# Design review: a minibinder against a Nannocystis virulence-associated protein

Target sequence (a virulence-associated protein from Nannocystis, possibly a single domain of it): MSTIISRDIVAHDLRSALHGKLDPAKLDEACRKICATSTSYSANGSVASFIFYLQFQVNITTSGGKSFNGKAGGASTPGGGALYGDVYTDNLDLLYRATHSFQFTGTPVYFSLVFFDGSSNVLGTFQSGAVSIVSGIGGGTGSWS

Starting binder (63 residues, three helices): LLEELEEVMDKMLEALRRRGYYKEYEAFREYKRELIEEMRRRGDEAETRQYYEMHKGNYEAFQ

The two are predicted to dock like this:
């Protein structure tokens, strides 16, 4: 069973994390897309923490689904965790083809990744319940294969 | 600025080693190598500054 997370909360937290770091117009559009996207795909995955460095994997589990692998800086307790959730996107093929970077958010309530292309346009999100070893925000790069 | 990013990441490696986090040290060392090479190749100062501020902040919080 996937965890259902309000996209308004995800968008609000993204805005807080990237305010002053991303062009305001791009951030506004990113938040709008996050809130408007209703199409989802079941996903699972993993996170591995090496304190200052996290590795993320997200697998879309529908037929023909691809896997995301990402590397981010962060500050977390060492260890690993399982991810169970959904990927939200209005264009899955574009998500697979164009993902370049991502932002993660971990709170006591939820965990999310927001996927961006090389021009910082949002392509989609992954959303799940909280992951105890991930608390805070960070970002990095990754791709689908 | 790339030199400053590399310096802070080296301090982070020393902090991991000093505290006995050897597995994390090895993983972070490899990640640092890849990141520095990529930032040098891309030559994007804004992107490099974002990584610098993030790692600097994480290092200061860890201390």
């Amino acid at each position: 069973m996937s965890t259902i997370i309000s996209r308004d909360i995800v968008a609000h937290d993204l805005r807080s994390a990237l305010h002053g770091k991303l062009d305001p117009a791009k951030l506004d559009e990113a938040c709008r897309k996050i809130c408007a996207t209703s199409t989802s795909y079941s996903a699972n995955g993993s996170v591995a923490s090496f304190i200052f460095y996290l590795q993320f994997q997200v697998n879309i589990t529908t037929s023909g689904g691809k896997s995301f692998n990402g590397k981010a800086g962060g500050a977390s307790t060492p260890g690993g965790g399982a991810l169970y959730g959904d990927v939200y996107t209005d264009n899955l093929d574009l998500l697979y083809r164009a993902t370049h970077s991502f932002q993660f958010t971990g709170t006591p309530v939820y965990f999310s990744l927001v996927f961006f292309d090389g021009s910082s346009n949002v392509l989609g999100t992954f959303q799940s319940g909280a992951v105890s070893i991930v608390s805070g925000i960070g970002g990095g790069t990754g791709s689908w294969s | 600025l790339l030199e400053e990013l590399e310096e802070v990441m080296d301090k982070m490696l020393e902090a991991l080693r000093r505290r006995g986090y050897y597995k994390e040290y090895e993983a972070f060392r490899e990640y640092k190598r890849e990141l520095i090479e990529e930032m040098r190749r891309r030559g994007d100062e804004a992107e490099t500054r974002q990584y610098y501020e993030m790692h600097k902040g994480n290092y200061e919080a860890f201390q």

The target site combines a greasy loop (Phe50, Ile51, Phe52) and neighboring Tyr53 with glycine-rich stretches at 71–75 and 138–141, where backbone is exposed. Lys21, Pro78 and His100 complete it.

The starting binder gathers Met12, Leu16, Tyr21, Glu24, Ala27, Phe28 and Phe62 around the greasy patch. Its Tyr31, Met54 and Asn58 meet the target's Gly73–Ala75, and its Glu34 pairs with the target's Lys71. Each mutant is made from the incumbent, the best design so far, and compared with it.

All structures and binding effects here are computed predictions, not measurements.

## 1. N58F

Per the model, binding after N58F moves sharply downward. The binder's Asn58, on helix 3, hydrogen-bonds to the backbone of target Gly74 and lies against Gly74 and Ala75. With phenylalanine, the model cannot place the binder reliably. The ring has no way to make that hydrogen bond and may be too bulky so near the target's backbone.

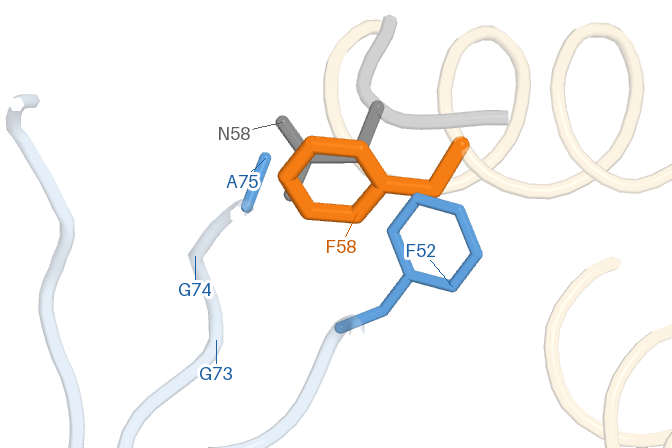
N58F near target Phe52, Gly73, Gly74 and Ala75, with the old side chain gray, the new one orange and target residues blue. The close-ups each come from a single predicted structure, whose polar contacts are dashed; some don't hold up in repeat predictions, and the text doesn't count them.

## 2. A27Y

Incorporating A27Y is predicted to reduce affinity. Tyrosine at this helix 2 position touches target Phe50 and Tyr53, as alanine does, but the binder shifts. Its Lys23 and Tyr31 gain contacts, while its Leu16 and Phe28 lose target Phe52 and its Glu24 loses target Pro78. The larger side chain probably levers the binder off Phe52.

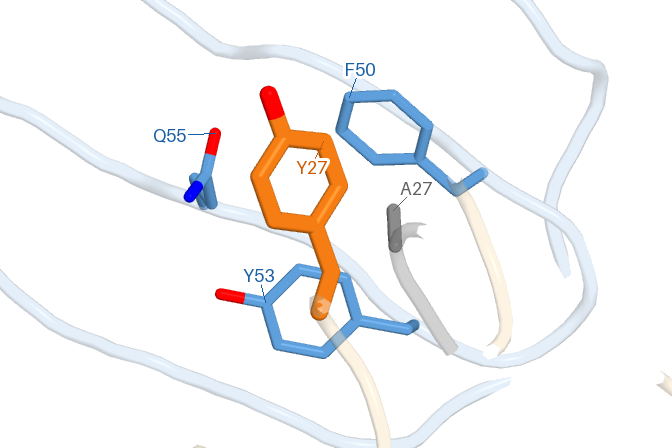
A27Y beside target Phe50, Tyr53 and Gln55.

## 3. N58L

N58L — predicted call: much worse. The binder again has no dependable placement. Leucine is close to asparagine in size, so bulk alone is an unlikely explanation. Both replacements lack the amide that bonds to target Gly74, which suggests that this position needs a polar group.

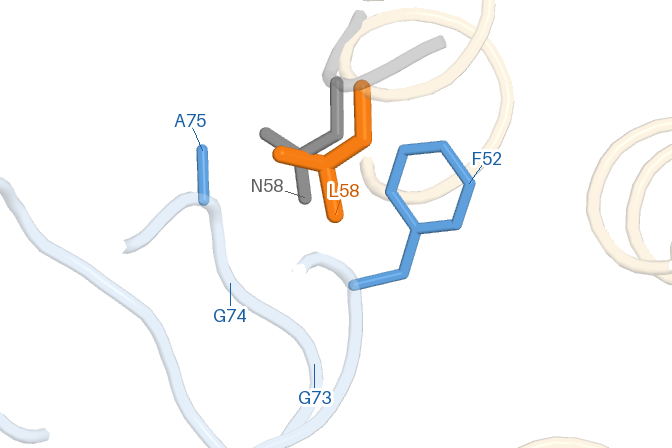
N58L near target Phe52, Gly73, Gly74 and Ala75.

## 4. L16F

Following L16F, the binder is expected to bind about as strongly as before. Leu16, on helix 1, touches target Ile51 and Phe52; phenylalanine keeps only Phe52. Binder Glu24, Asn58 and Phe62 also give up contacts with target Pro78, Ala75 and Ile51, respectively. The larger ring may offset these losses, but the incumbent stays.

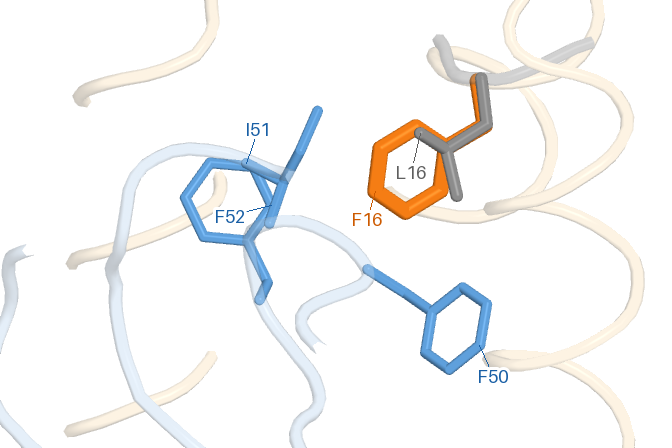
L16F beside target Phe50, Ile51 and Phe52.

## 5. L16I

Modelled binding moves downward after L16I. Isoleucine retains target Ile51 and Phe52, and binder Tyr21 even gains target Pro78, so the contacts do not explain the decline. Unlike leucine and phenylalanine, isoleucine branches next to the backbone, which may suit this helical position less well.

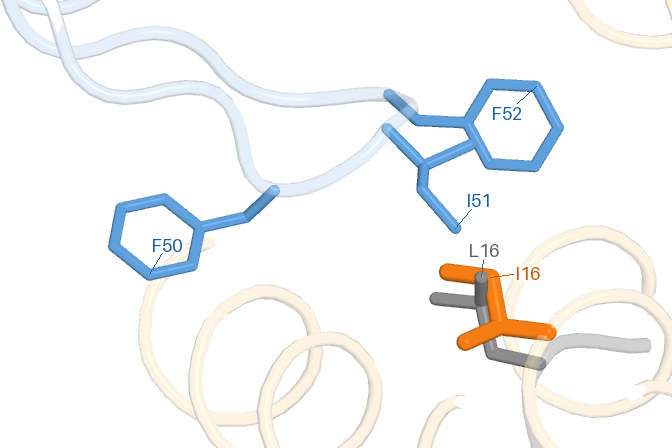
L16I beside target Phe50, Ile51 and Phe52.

## 6. Y51F

Incorporating Y51F is predicted to boost affinity. The binder's Tyr51, on helix 3, only grazes target Gly140 and Thr141, whereas phenylalanine settles against Gly140. Binder Glu47 also gains a hydrogen bond to target His100. Dropping the hydroxyl plausibly lets the ring lie closer to the glycine-rich strand. This mutant becomes the incumbent.

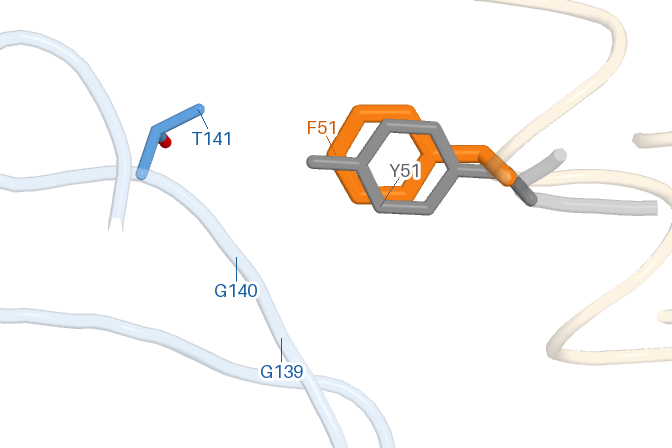
Y51F beside target Gly139, Gly140 and Thr141.

## 7. E34K

E34K — computed call: worse. The binder's Glu34, on helix 2, forms a salt bridge with target Lys71, while lysine finds no lasting partner. Reversing the charge removes an attraction and puts like charges near each other, and either could account for the decline.

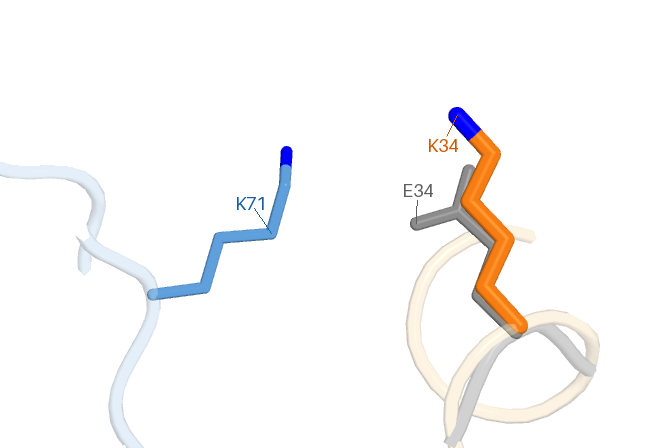
E34K near target Lys71.

## 8. M54F

Following M54F, the binder is predicted to bind much more weakly. Met54, on helix 3, rests on target Gly73, but phenylalanine makes no stable contact. Binder Tyr31 gains packing with target Ala72 and Gly73, while binder Phe28 loses target Tyr53 and the bond from binder Glu47 to target His100 disappears. A flexible methionine seems to fit this flat surface where a rigid ring cannot.

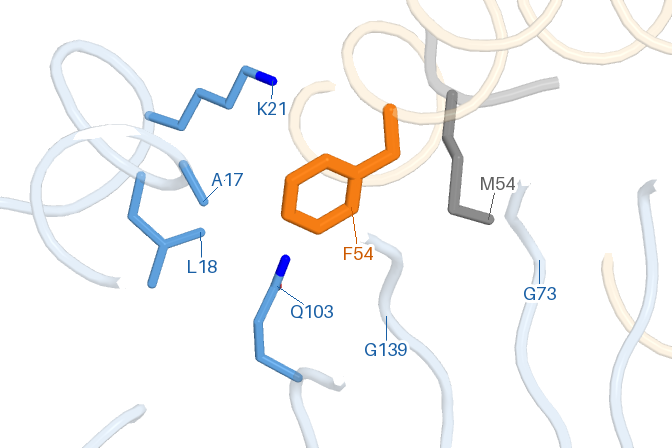
M54F with target Ala17, Leu18, Lys21, Gly73, Gln103 and Gly139.

## 9. Y59H

Per the model, binding after Y59H moves neither up nor down to any clear degree. Neither side chain at this helix 3 position engages the target consistently, which probably explains the tolerance. Tyr59 stays in the binder.

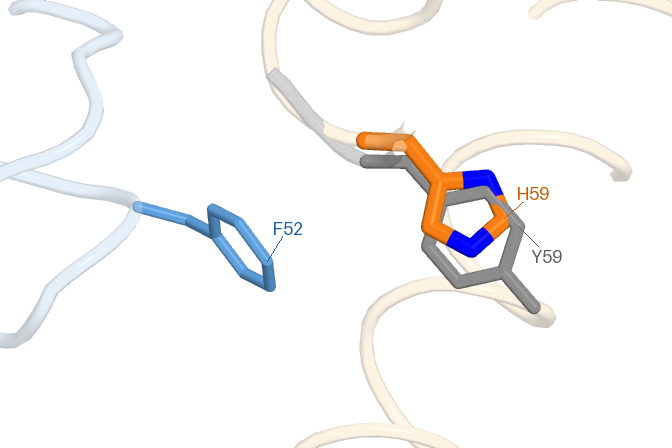
Y59H with target Phe52.

## 10. H55Y

Incorporating H55Y is expected to reduce affinity. His55, on helix 3, merely brushes target Phe52 and Gly73. Tyrosine presses against both and hydrogen-bonds to the Phe52 backbone, and binder Tyr31 gains target Ala72.

Along the same helix, however, binder Glu47 loses its bond to target His100, binder Phe51 leaves target Gly140, and binder Asn58 no longer lies against target Gly74. The local gain appears to unseat the rest of helix 3.

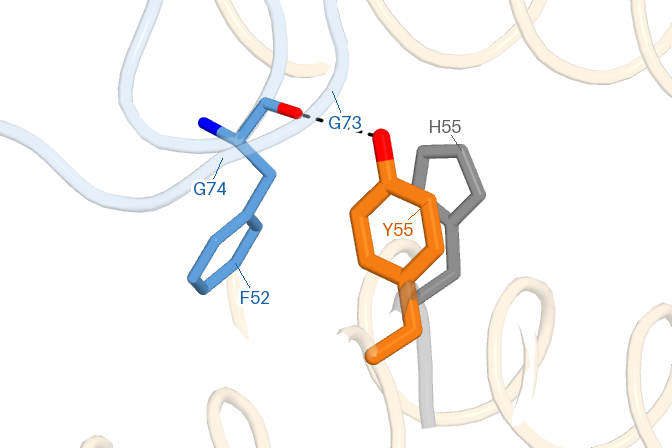
H55Y beside target Phe52, Gly73 and Gly74.

## 11. F28W

F28W — predicted call: worse. Tryptophan keeps the contacts that Phe28, on helix 2, makes with target Phe52 and Tyr53, but adds no partner, and binder Glu24 loses target Pro78. L16F loses that same contact with no clear penalty, so it is a weak explanation. The space may simply suit the smaller ring.

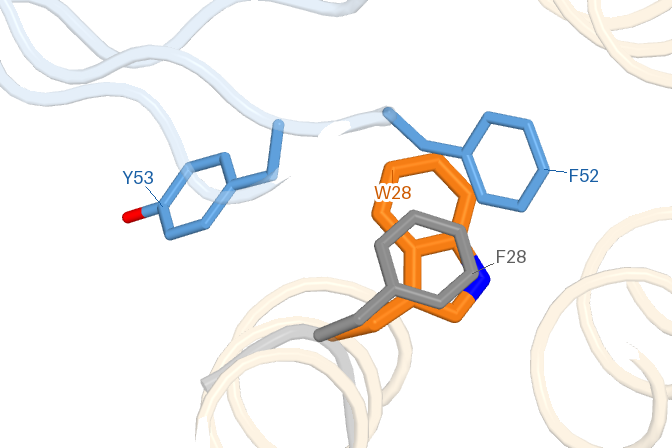
F28W beside target Phe52 and Tyr53.

## 12. Y31W

Following Y31W, the binder is predicted to bind more strongly. In the incumbent, Tyr31 on helix 2 touches target Tyr53 and Lys71. Tryptophan keeps both and extends over Ala72 and Gly73, with no contact lost elsewhere. Small target residues leave a flat surface that a broad indole ring can cover, the likely source of the gain. The new incumbent carries Y51F and Y31W.

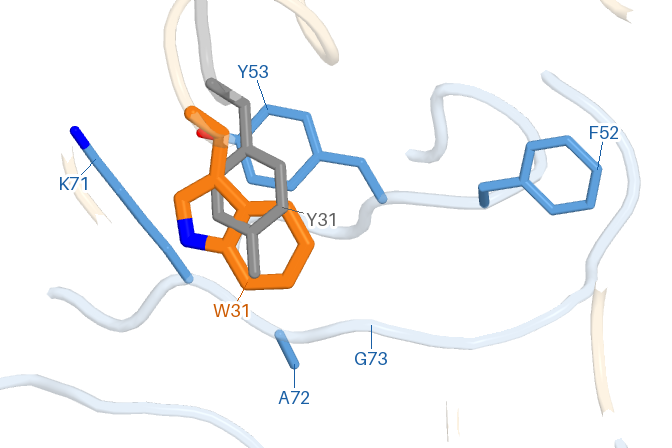
Y31W beside target Phe52, Tyr53, Lys71, Ala72 and Gly73.

## 13. R42Q

Modelled binding after R42Q stays essentially level. In the incumbent, Arg42 on helix 2 lies against target His100 and hydrogen-bonds both to it and to the backbone of target Gly118. Glutamine keeps only a glancing touch on His100. The arginine's bonds seem to add little, perhaps because water competes for them at the edge of the interface.

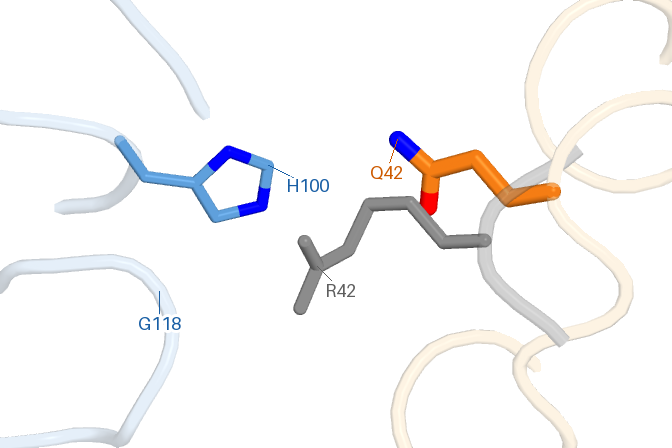
R42Q near target His100 and Gly118.

## 14. R42Y

Incorporating R42Y is not expected to alter affinity appreciably. Tyrosine gives up the arginine's contacts with target His100 and Gly118 and finds no lasting replacement, while binder Lys23 picks up target Phe50. An aromatic ring apparently has little to exploit here.

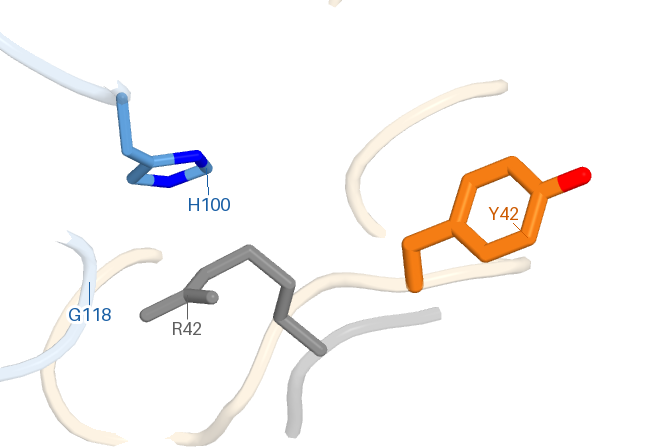
R42Y near target His100 and Gly118.

## 15. E24W

E24W — computed call: much worse. The binder's Glu24, on helix 2, lies against target Phe50 and Ile51. Tryptophan keeps both and adds Pro78, and binder Glu47 gains packing with target His100. These contacts do not explain so large a drop. The indole may crowd the loop, or the lost charge may matter to the binder's own fold.

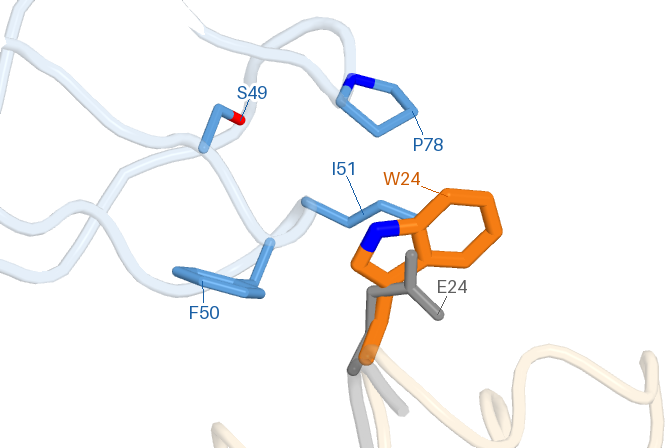
E24W beside target Ser49, Phe50, Ile51 and Pro78.

## 16. R42E

Following R42E, the binder is predicted to bind about as strongly as before. Glutamate holds neither target His100 nor Gly118, and binder Asn58 gains target Phe52. With amide, aromatic and acidic replacements all tolerated, position 42 appears to contribute little. The incumbent keeps Arg42.

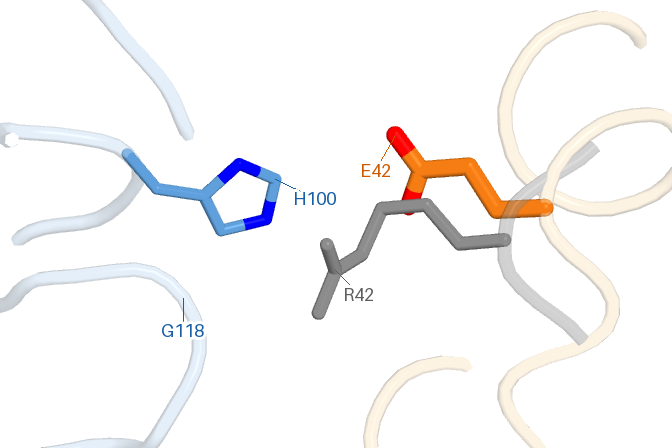
R42E near target His100 and Gly118.

## 17. M39Q

Per the model, binding after M39Q moves upward. Neither methionine nor glutamine at this helix 2 position makes a persistent target contact, so the interface offers no direct explanation. A polar side chain may suit the binder's own surface better. The substitution is kept.

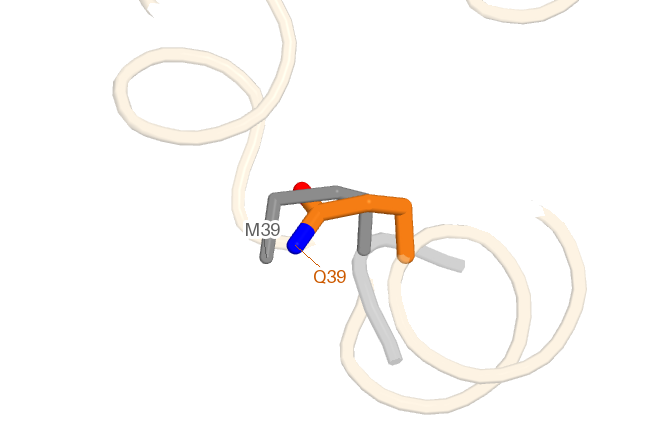
M39Q, with no target residue close enough to be drawn.

## The final design

The best design carries Y51F, Y31W and M39Q. It is predicted to bind far better than the starting binder, and its interface is modelled with confidence.

Final sequence: LLEELEEVMDKMLEALRRRGYYKEYEAFREWKRELIEEQRRRGDEAETRQFYEMHKGNYEAFQ

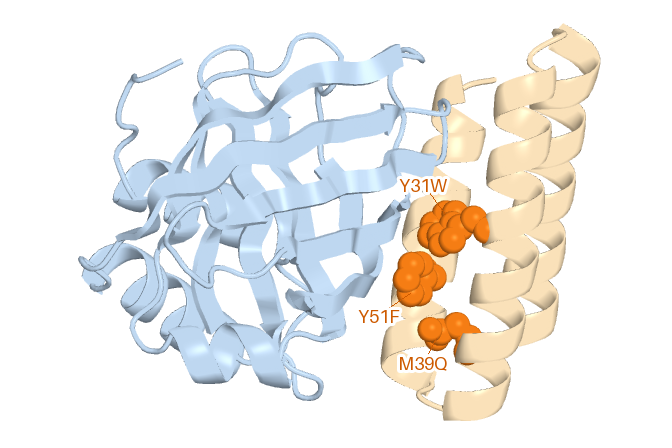
The whole final complex, with the target pale blue, the binder pale orange and side chains that differ from the start as orange spheres.

## What this target wants

Around target Phe50–Tyr53, the predictions favor a close fit from the binder's existing side chains: leucine at 16 (phenylalanine is tolerated), glutamate at 24, a small alanine at 27 and phenylalanine at 28. Binder Met12, Tyr21 and Phe62 also cover this patch but are untested.

Over the glycine-rich strands, the model prefers flat rings at binder positions 31 and 51: tryptophan across target Tyr53 and Lys71–Gly73, and phenylalanine against Gly140 and Thr141. Flexible methionine suits position 54, where it ends up touching target Gly73, Gly138 and Gly139.

The polar contacts to preserve are binder Asn58 to the backbone of target Gly74, and binder Glu34 to target Lys71. The bond from binder Glu47 to target His100 accompanies one gain and vanishes in two losses, though it is never tested alone. Binder positions 42 and 59 look permissive, and glutamine is favored over methionine at 39.

The predictions argue most strongly against hydrophobic replacements at 58, phenylalanine at 54 and tryptophan at 24. They also disfavor isoleucine at 16, lysine at 34 and larger rings at 27, 28 and 55. Extra contacts alone are a poor guide: the one enlargement predicted to help, Y31W, covers more of the target while leaving the rest of the interface in place.